# Substitutions in a minibinder against an acyl-CoA thioesterase

The surface this binder covers on its target, an acyl-CoA thioesterase from Pseudomonadota, has three parts: a loop bearing proline and phenylalanine, a helix that begins with two glycines, and strands rich in nonpolar side chains. The 73-residue minibinder lays four strands across them.

Target sequence: MSAVEQDGLDSFPRDRQPTVRILAMPAHTNPSGKIFGGWIMAQMDVAGGIVALEYAGGPVVTVAVTSMKFHRPVNVGDLVSCFARIQKVGSTSITVKVEVFAQRAHDGTLQSAKVTEAVIVYVAVNSDGAPRKLPEREPDFGQYW

Starting binder: MKILKEQLSDNESLLAIFDDNGQLVMHVDLFIERRPDGSETKHIKLIPGNYSQEEAEEFYRENKEEIEEALGL

Computed backbone of the complex, before any changes:
Amino acid sequence: MSAVEQDGLDSFPRDRQPTVRILAMPAHTNPSGKIFGGWIMAQMDVAGGIVALEYAGGPVVTVAVTSMKFHRPVNVGDLVSCFARIQKVGSTSITVKVEVFAQRAHDGTLQSAKVTEAVIVYVAVNSDGAPRKLPEREPDFGQYW
Amino acid sequence: MKILKEQLSDNESLLAIFDDNGQLVMHVDLFIERRPDGSETKHIKLIPGNYSQEEAEEFYRENKEEIEEALGL
């Protein structure tokens, strides 16, 4: 518990804003009272999808989830922050790294820890759902998280 | 259909299910609630990906045997 919380606190991004920030609510708990991992994955897909959609200028679909790691459970009342950034862009694909942190109060301070991370691949699509070529542009991945 | 599995804890598994076009259908979250008397309850949640909730539920029903085998059920 404490070693994990200390490590997560050191890695919390303070120089950028999360793509998704949401309070974990009782409706999303498993029977042990912890937040379902599937709910966390849904928030990650939203965060990655937002970044991918903005870069693509239109709709995207999720085509891969890789490098998924669940480090720590999430509790009711945790403030969940998903940080999404583009790692690479192909002709139709956008690869997004998503890192999830939970913040909770402990002894009068708000402490944070990384709880989950994944790499998610999106593909830009046209109105009939077929892959759409992305515009050729120089990537600035710092803007899309 | 392609299924990837991640074991989140002793009691929780998460599948990522992709259709034949390579698109994410859904995640399937299995949580096994274990009680002191040895009894268990299995909780399955479908988290739609590129499909609607109704489409994901139908996909699960149509492929139930294979999906539940991947869950270890």

Every structure here is computed, and every verdict on binding comes from a prediction about the interface, with nothing measured. Each variant is made from the best design so far, called the template, and compared with it.

## G22W and H27I

Is G22W with H27I an upgrade over the starting template?

Result: No, it is a large predicted downgrade. In the template, the binder's loop residue Gly22 grazes target Val63, and His27 on its third strand rests against target Met41. The variant cannot be placed reliably on the target. Tryptophan may strain a loop that suits glycine, but the two substitutions cannot be judged separately.

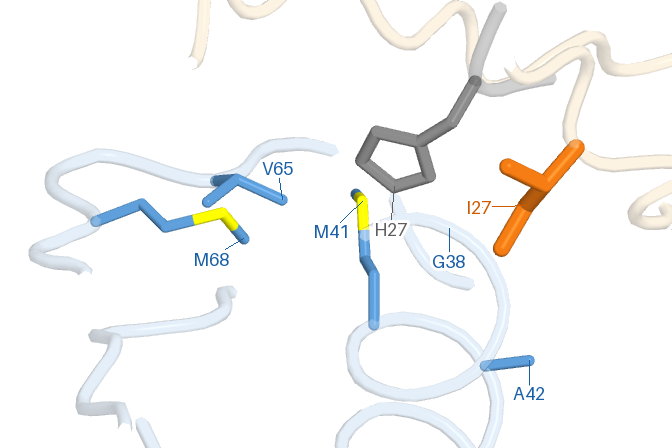
H27I is shown with the old side chain gray, the new one orange, and target Gly38, Met41, Ala42, Val65 and Met68 blue. These views use one predicted model apiece and draw its polar contacts as dashes; the text goes by what most predictions agree on, which may be fewer bonds.

## L14W and E33L

Would you rate L14W with E33L as positive, negative or null for affinity?

Result: Strongly negative, by prediction. Binder Leu14, on the second strand, sits among target Met41, Met68 and Phe70, while binder Glu33, on the third, meets target Pro31. No dependable binding arrangement emerges for the variant. Tryptophan could be too large for the leucine's place, though E33L may contribute.

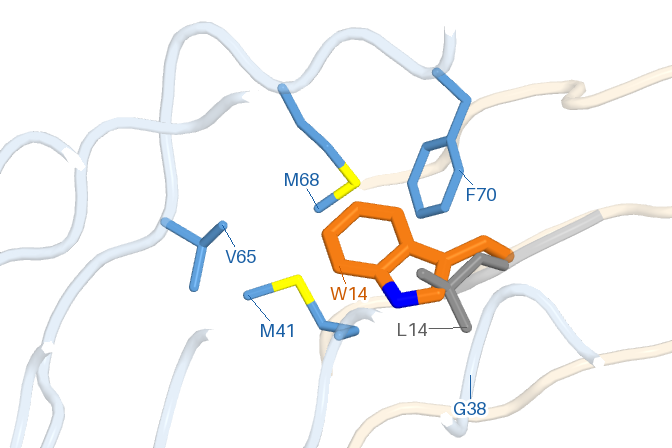
L14W is overlaid on the template's pose, near target Met41, Met68 and Phe70.

## E6W

Is this a worse binder than the template after E6W?

Result: No, it is predicted to bind better, and it becomes the template. Glu6, on the binder's first strand, touches target Met68; tryptophan keeps that contact and also reaches target Val65. A broad ring probably suits these nonpolar neighbours better than a carboxylate does.

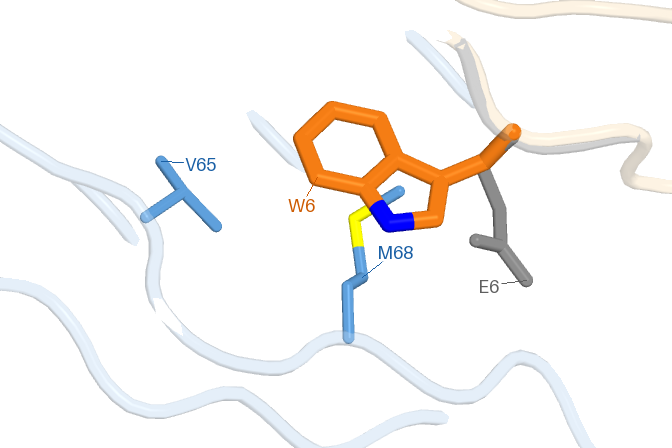
E6W appears beside target Val65 and Met68.

## F31T

Does F31T upgrade the template's binding?

Result: No, it is a computed downgrade. Phenylalanine and threonine at this third-strand position both touch target Asn30 and Pro31, but binder Asp29 stops packing against target Gly38. The smaller side chain may cover the target's loop less fully.

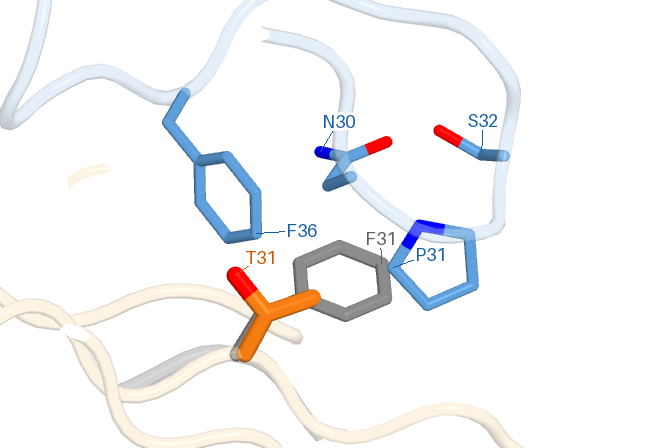
F31T is drawn with target Asn30, Pro31, Ser32 and Phe36.

## L24N and D29Q

Is the pair L24N and D29Q positive, negative or null for affinity?

Result: Negative, by a wide predicted margin. In the template, loop residue Leu24 lies against target Thr62, and their backbones share a hydrogen bond. Binder Asp29, on the third strand, bonds to the backbone of target Gly37 and Gly38. The variant's placement is uncertain. Longer, neutral glutamine may fit the helix start poorly, although L24N could also matter.

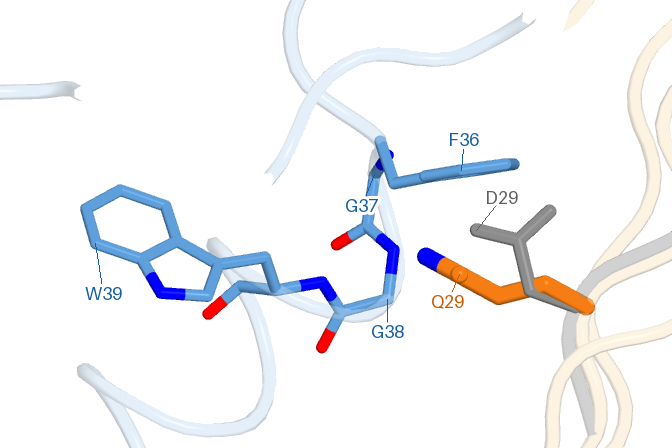
D29Q is superimposed on the template's pose, beside target Phe36, Gly37, Gly38 and Trp39.

## L4Y

Does L4Y leave the binder worse than the template?

Result: Yes, it is expected to bind worse. Both leucine and tyrosine at this first-strand position only brush target Val65, so the contacts do not explain the loss.

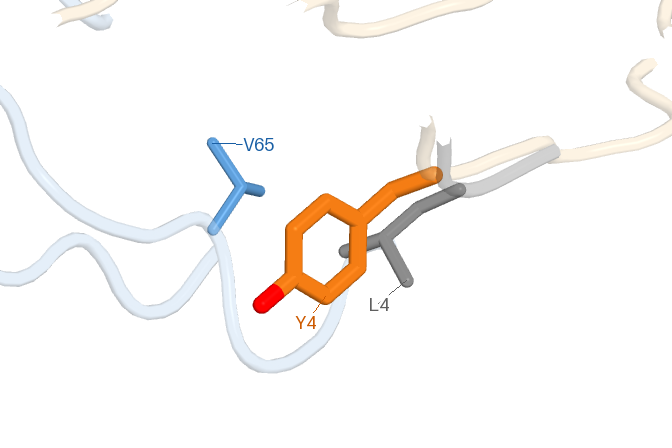
L4Y is shown next to target Val65.

## H27F and K64R

Are H27F and K64R together an upgrade?

Result: Yes, they are a predicted upgrade, and both enter the template. Binder Phe27 meets target Met41 as histidine does, while binder Ile47 loses touch with target Ala42. Position 64, in the binder's helix, makes no lasting target contact with either side chain. A nonpolar ring against methionine is a plausible source of the gain, but neither substitution is tested alone.

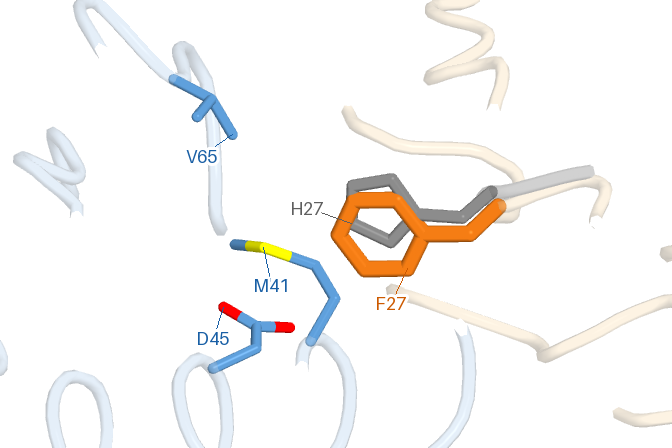
H27F appears with target Met41, Asp45 and Val65.

## L8Y and F27Y

How do L8Y and F27Y rate for affinity: positive, negative or null?

Result: Negative, the prediction says. On the binder's first strand, Leu8 touches target Gly37 and Phe70; Tyr8 keeps Phe70 and hydrogen-bonds to the Gly37 backbone, while binder Glu12 loses its own bond there. Binder Leu14 gains target Phe70, and binder Tyr27 reaches target Asp45 as well as Met41. Taking two hydroxyls partly out of water may cost more than the new contacts repay.

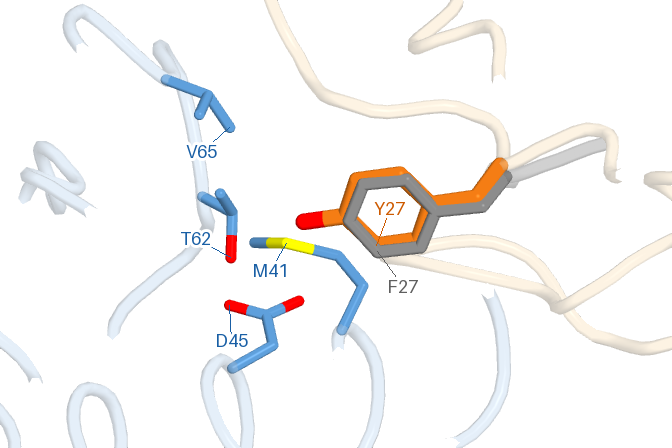
F27Y is drawn among target Met41, Asp45, Thr62 and Val65.

## I47T

Is the binder worse after I47T?

Result: No, its modelled binding is better, and Thr47 joins the template. Either side chain at this fourth-strand position rests on target Gly38, but other contacts shift. Binder Leu4, Leu14 and Phe27 gain target Val65, Gly37 and Gly38, respectively. Binder Leu8 leaves target Gly37, and binder Leu14 leaves target Met41 and Met68. Smaller, more polar threonine may let the sheet settle differently against the helix.

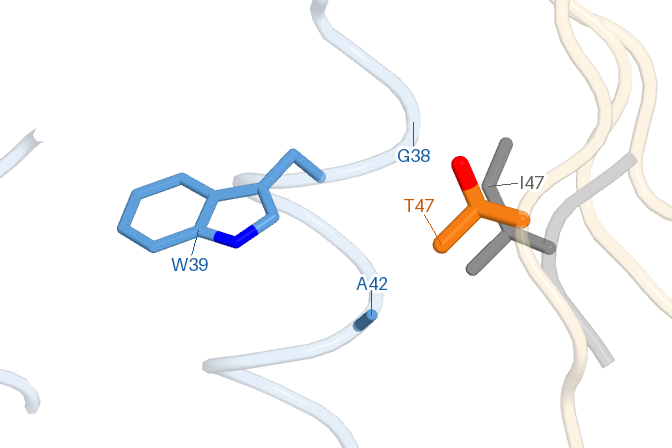
I47T is shown against target Gly38, Trp39 and Ala42.

## K45R

Is K45R an upgrade over the template?

Result: No, it is predicted to be a sideways move, so the template keeps Lys45. Both long, positive side chains reach from the fourth strand to target Phe36, and they appear interchangeable there.

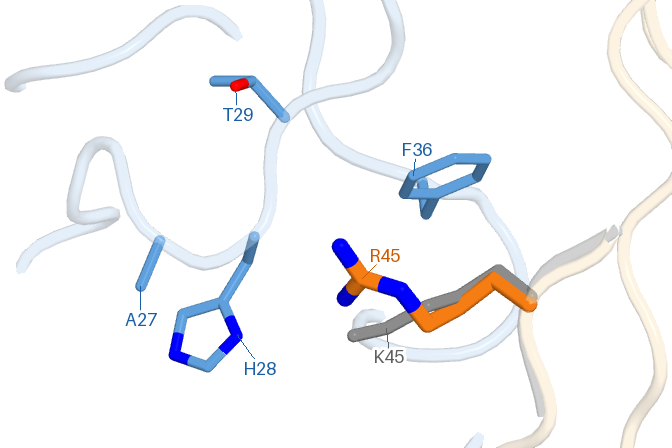
K45R appears near target Ala27, His28, Thr29 and Phe36.

## F31Y

Should F31Y count as positive, negative or null for affinity?

Result: Most likely null, as computed, and the template stands. Binder Phe31 now touches target Asn30, Pro31 and Ser32. Tyrosine gives up Ser32 but keeps the others, suggesting that the shared ring does most of the work.

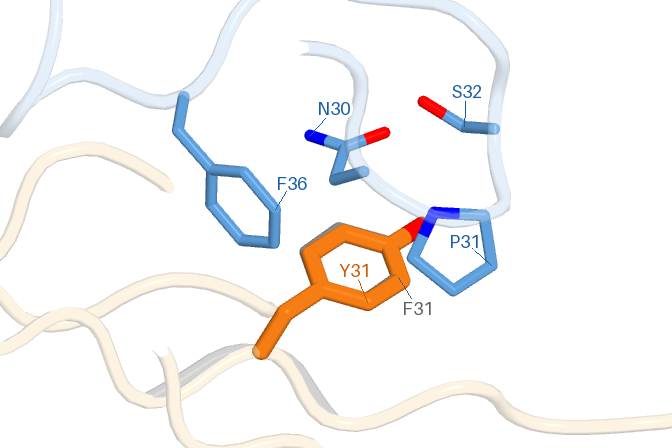
F31Y is shown with target Asn30, Pro31, Ser32 and Phe36.

## L4I and D29M

Do L4I and D29M make a worse binder?

Result: Yes, it is predicted to bind far worse. Binder Met29 lies against target Phe36 and Gly37 but lacks aspartate's hydrogen bonds to the target backbone at Gly37 and Gly38. Binder Ile4 only skims target Val65, where leucine packs. Backbone NH groups at the start of a helix need acceptors, so the lost bonds are the likelier cause, though the pairing leaves this open.

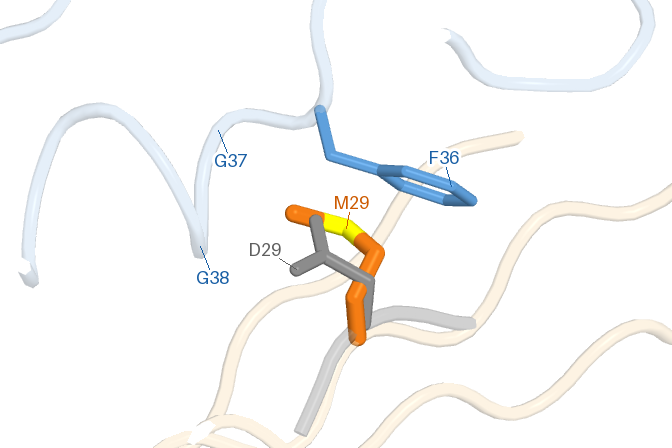
D29M is drawn beside target Phe36, Gly37 and Gly38.

## F31Y and K45R

Does combining F31Y and K45R give an upgrade?

Result: No, modelled binding moves sideways, and neither is kept. Binder Tyr31 again retains target Asn30 and Pro31 without Ser32, and binder Arg45 stays on target Phe36. These conservative substitutions show no sign of cooperating.

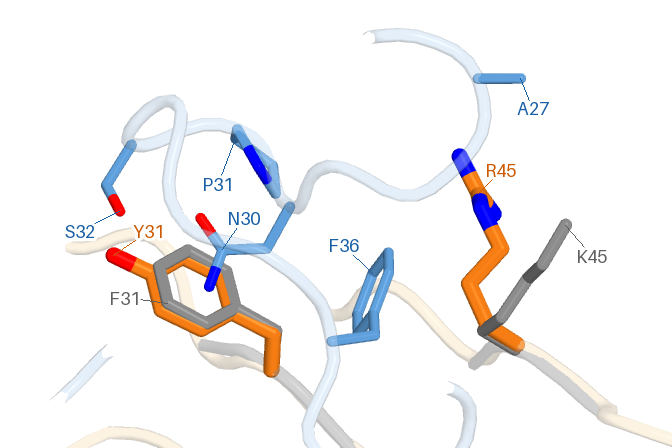
F31Y and K45R appear with target Ala27, Asn30, Pro31, Ser32 and Phe36.

## W6Q and D10E

Is the effect of W6Q with D10E positive, negative or null?

Result: Negative for predicted affinity. Binder Gln6 keeps target Met68 but loses tryptophan's contact with target Val65, and binder Glu12 loses its bond to target Gly37. The binder's loop position 10 has no stable target contact before or after. The outcome fits the earlier inference that a large ring is useful at position 6, without ruling out D10E.

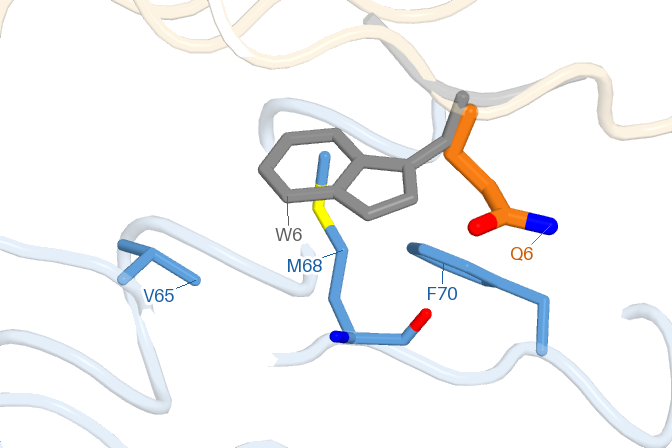
W6Q is shown near target Val65, Met68 and Phe70.

## L24P and T47S

Is L24P with T47S an upgrade for binding?

Result: No, it is a steep computed downgrade. Binder Pro24 only grazes target Asp45 and Thr62, and leucine's backbone bond to Thr62 is gone, plausibly because proline has no backbone NH. Binder Phe18 shifts from target Val63 and Ala64 to Thr62, and binder Phe31 leaves target Ser32. Binder Ser47 stays on target Gly38 and adds a bond to the target's Trp39 backbone, which does not rescue the variant.

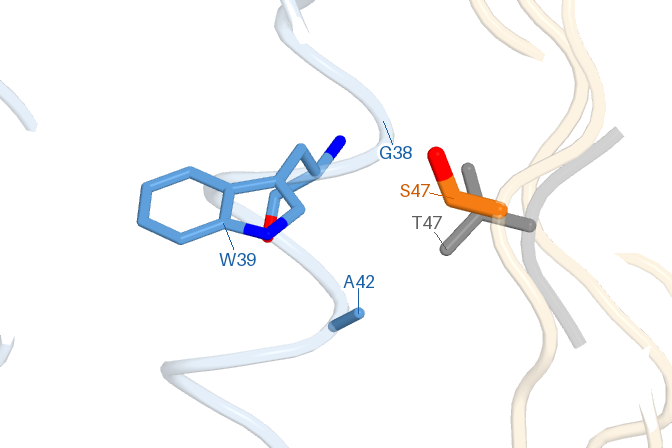
T47S is drawn with target Gly38, Trp39 and Ala42.

## E12D

Would you call E12D positive, negative or null for affinity?

Result: Null is the prediction, and the template keeps Glu12. This second-strand glutamate bonds to the backbone of target Gly37, whereas the shorter aspartate merely brushes target Asn30. That bond seems dispensable, which makes its loss a weak explanation for earlier setbacks.

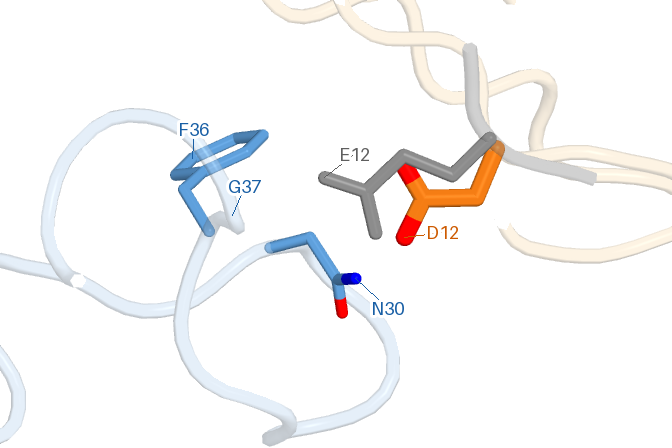
E12D appears beside target Asn30, Phe36 and Gly37.

## F31H and K45I

Is the binder worse than the template after F31H and K45I?

Result: Yes, weaker binding is expected. Binder His31 keeps target Asn30 and hydrogen-bonds to target Ser32, but gives up phenylalanine's contact with target Pro31. Binder Ile45 keeps target Phe36 and adds Asn30, while binder Phe27 loses target Ala42. Aromatic rings stack well on proline, so losing that contact may matter, though K45I could share the responsibility.

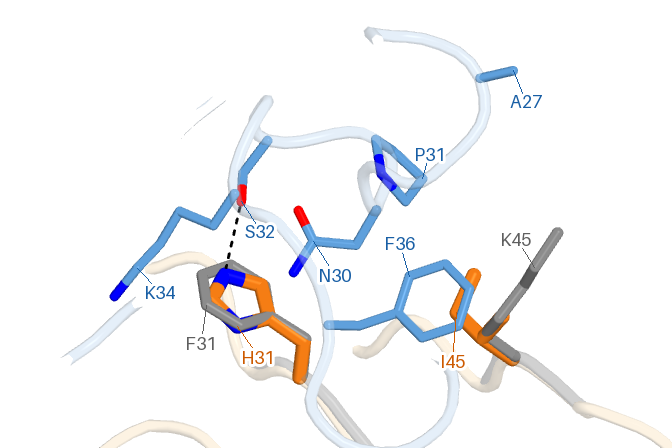
F31H and K45I are shown around target Asn30, Pro31, Ser32 and Phe36.

## E12S and T47I

Do E12S and T47I upgrade the template?

Result: No, they are predicted to be a severe downgrade. Binder Ser12 loses glutamate's bond to target Gly37 and finds no lasting partner. Binder Ile47 still touches target Gly38, but binder Phe27 leaves that glycine and binder Leu14 returns to target Met41. Reversing the favorable I47T probably explains part of the drop, and serine may add to it.

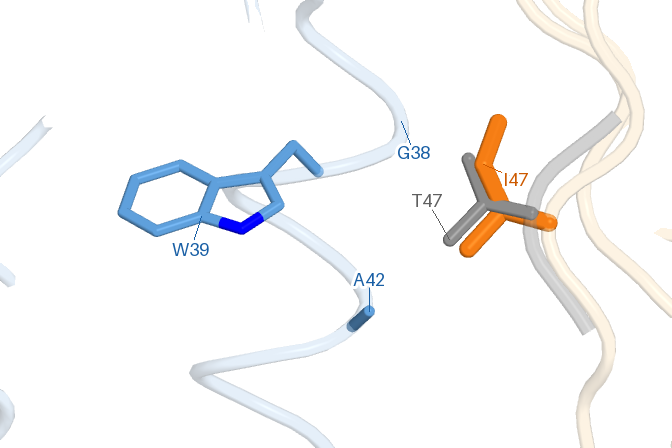
T47I is drawn against target Gly38, Trp39 and Ala42.

## The design and its target

The best design overall is the template established by I47T. It carries E6W, H27F, I47T and K64R, has a confidently modelled interface, and is predicted to bind far better than the starting binder.

Final binder: MKILKWQLSDNESLLAIFDDNGQLVMFVDLFIERRPDGSETKHIKLTPGNYSQEEAEEFYRENREEIEEALGL

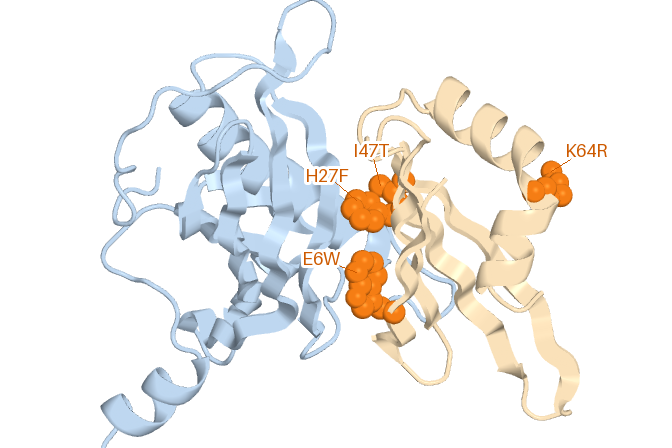
The whole complex shows the target in pale blue, the binder in pale orange, and the side chains from E6W, H27F, I47T and K64R as orange spheres.

What does this target want from a binder? Over its strands, the predictions favor nonpolar cover: binder Trp6 on target Val65 and Met68, binder Leu4 on Val65, binder Leu8 and Leu14 on target Phe70, and binder Phe18 on target Val63 and Ala64. They also appear to favor a residue at binder position 24 whose backbone can pair with target Thr62.

At the target's helix, the favored design uses Asp29 to bond to the backbone of target Gly37 and Gly38, a small Thr47 against Gly38, and a nonpolar Phe27 ring against target Met41. At the target's loop, the predictions favor phenylalanine or tyrosine at binder position 31, over target Pro31, and accept lysine or arginine at position 45, beside target Phe36. Binder position 12 tolerates either acidic residue.

Single substitutions argue against tyrosine at binder position 4, threonine at 31 and isoleucine at 47. With less certainty, because the evidence comes from pairs, the predictions also favor keeping Asp29, avoiding proline at 24, and keeping tryptophan out of positions 14 and 22.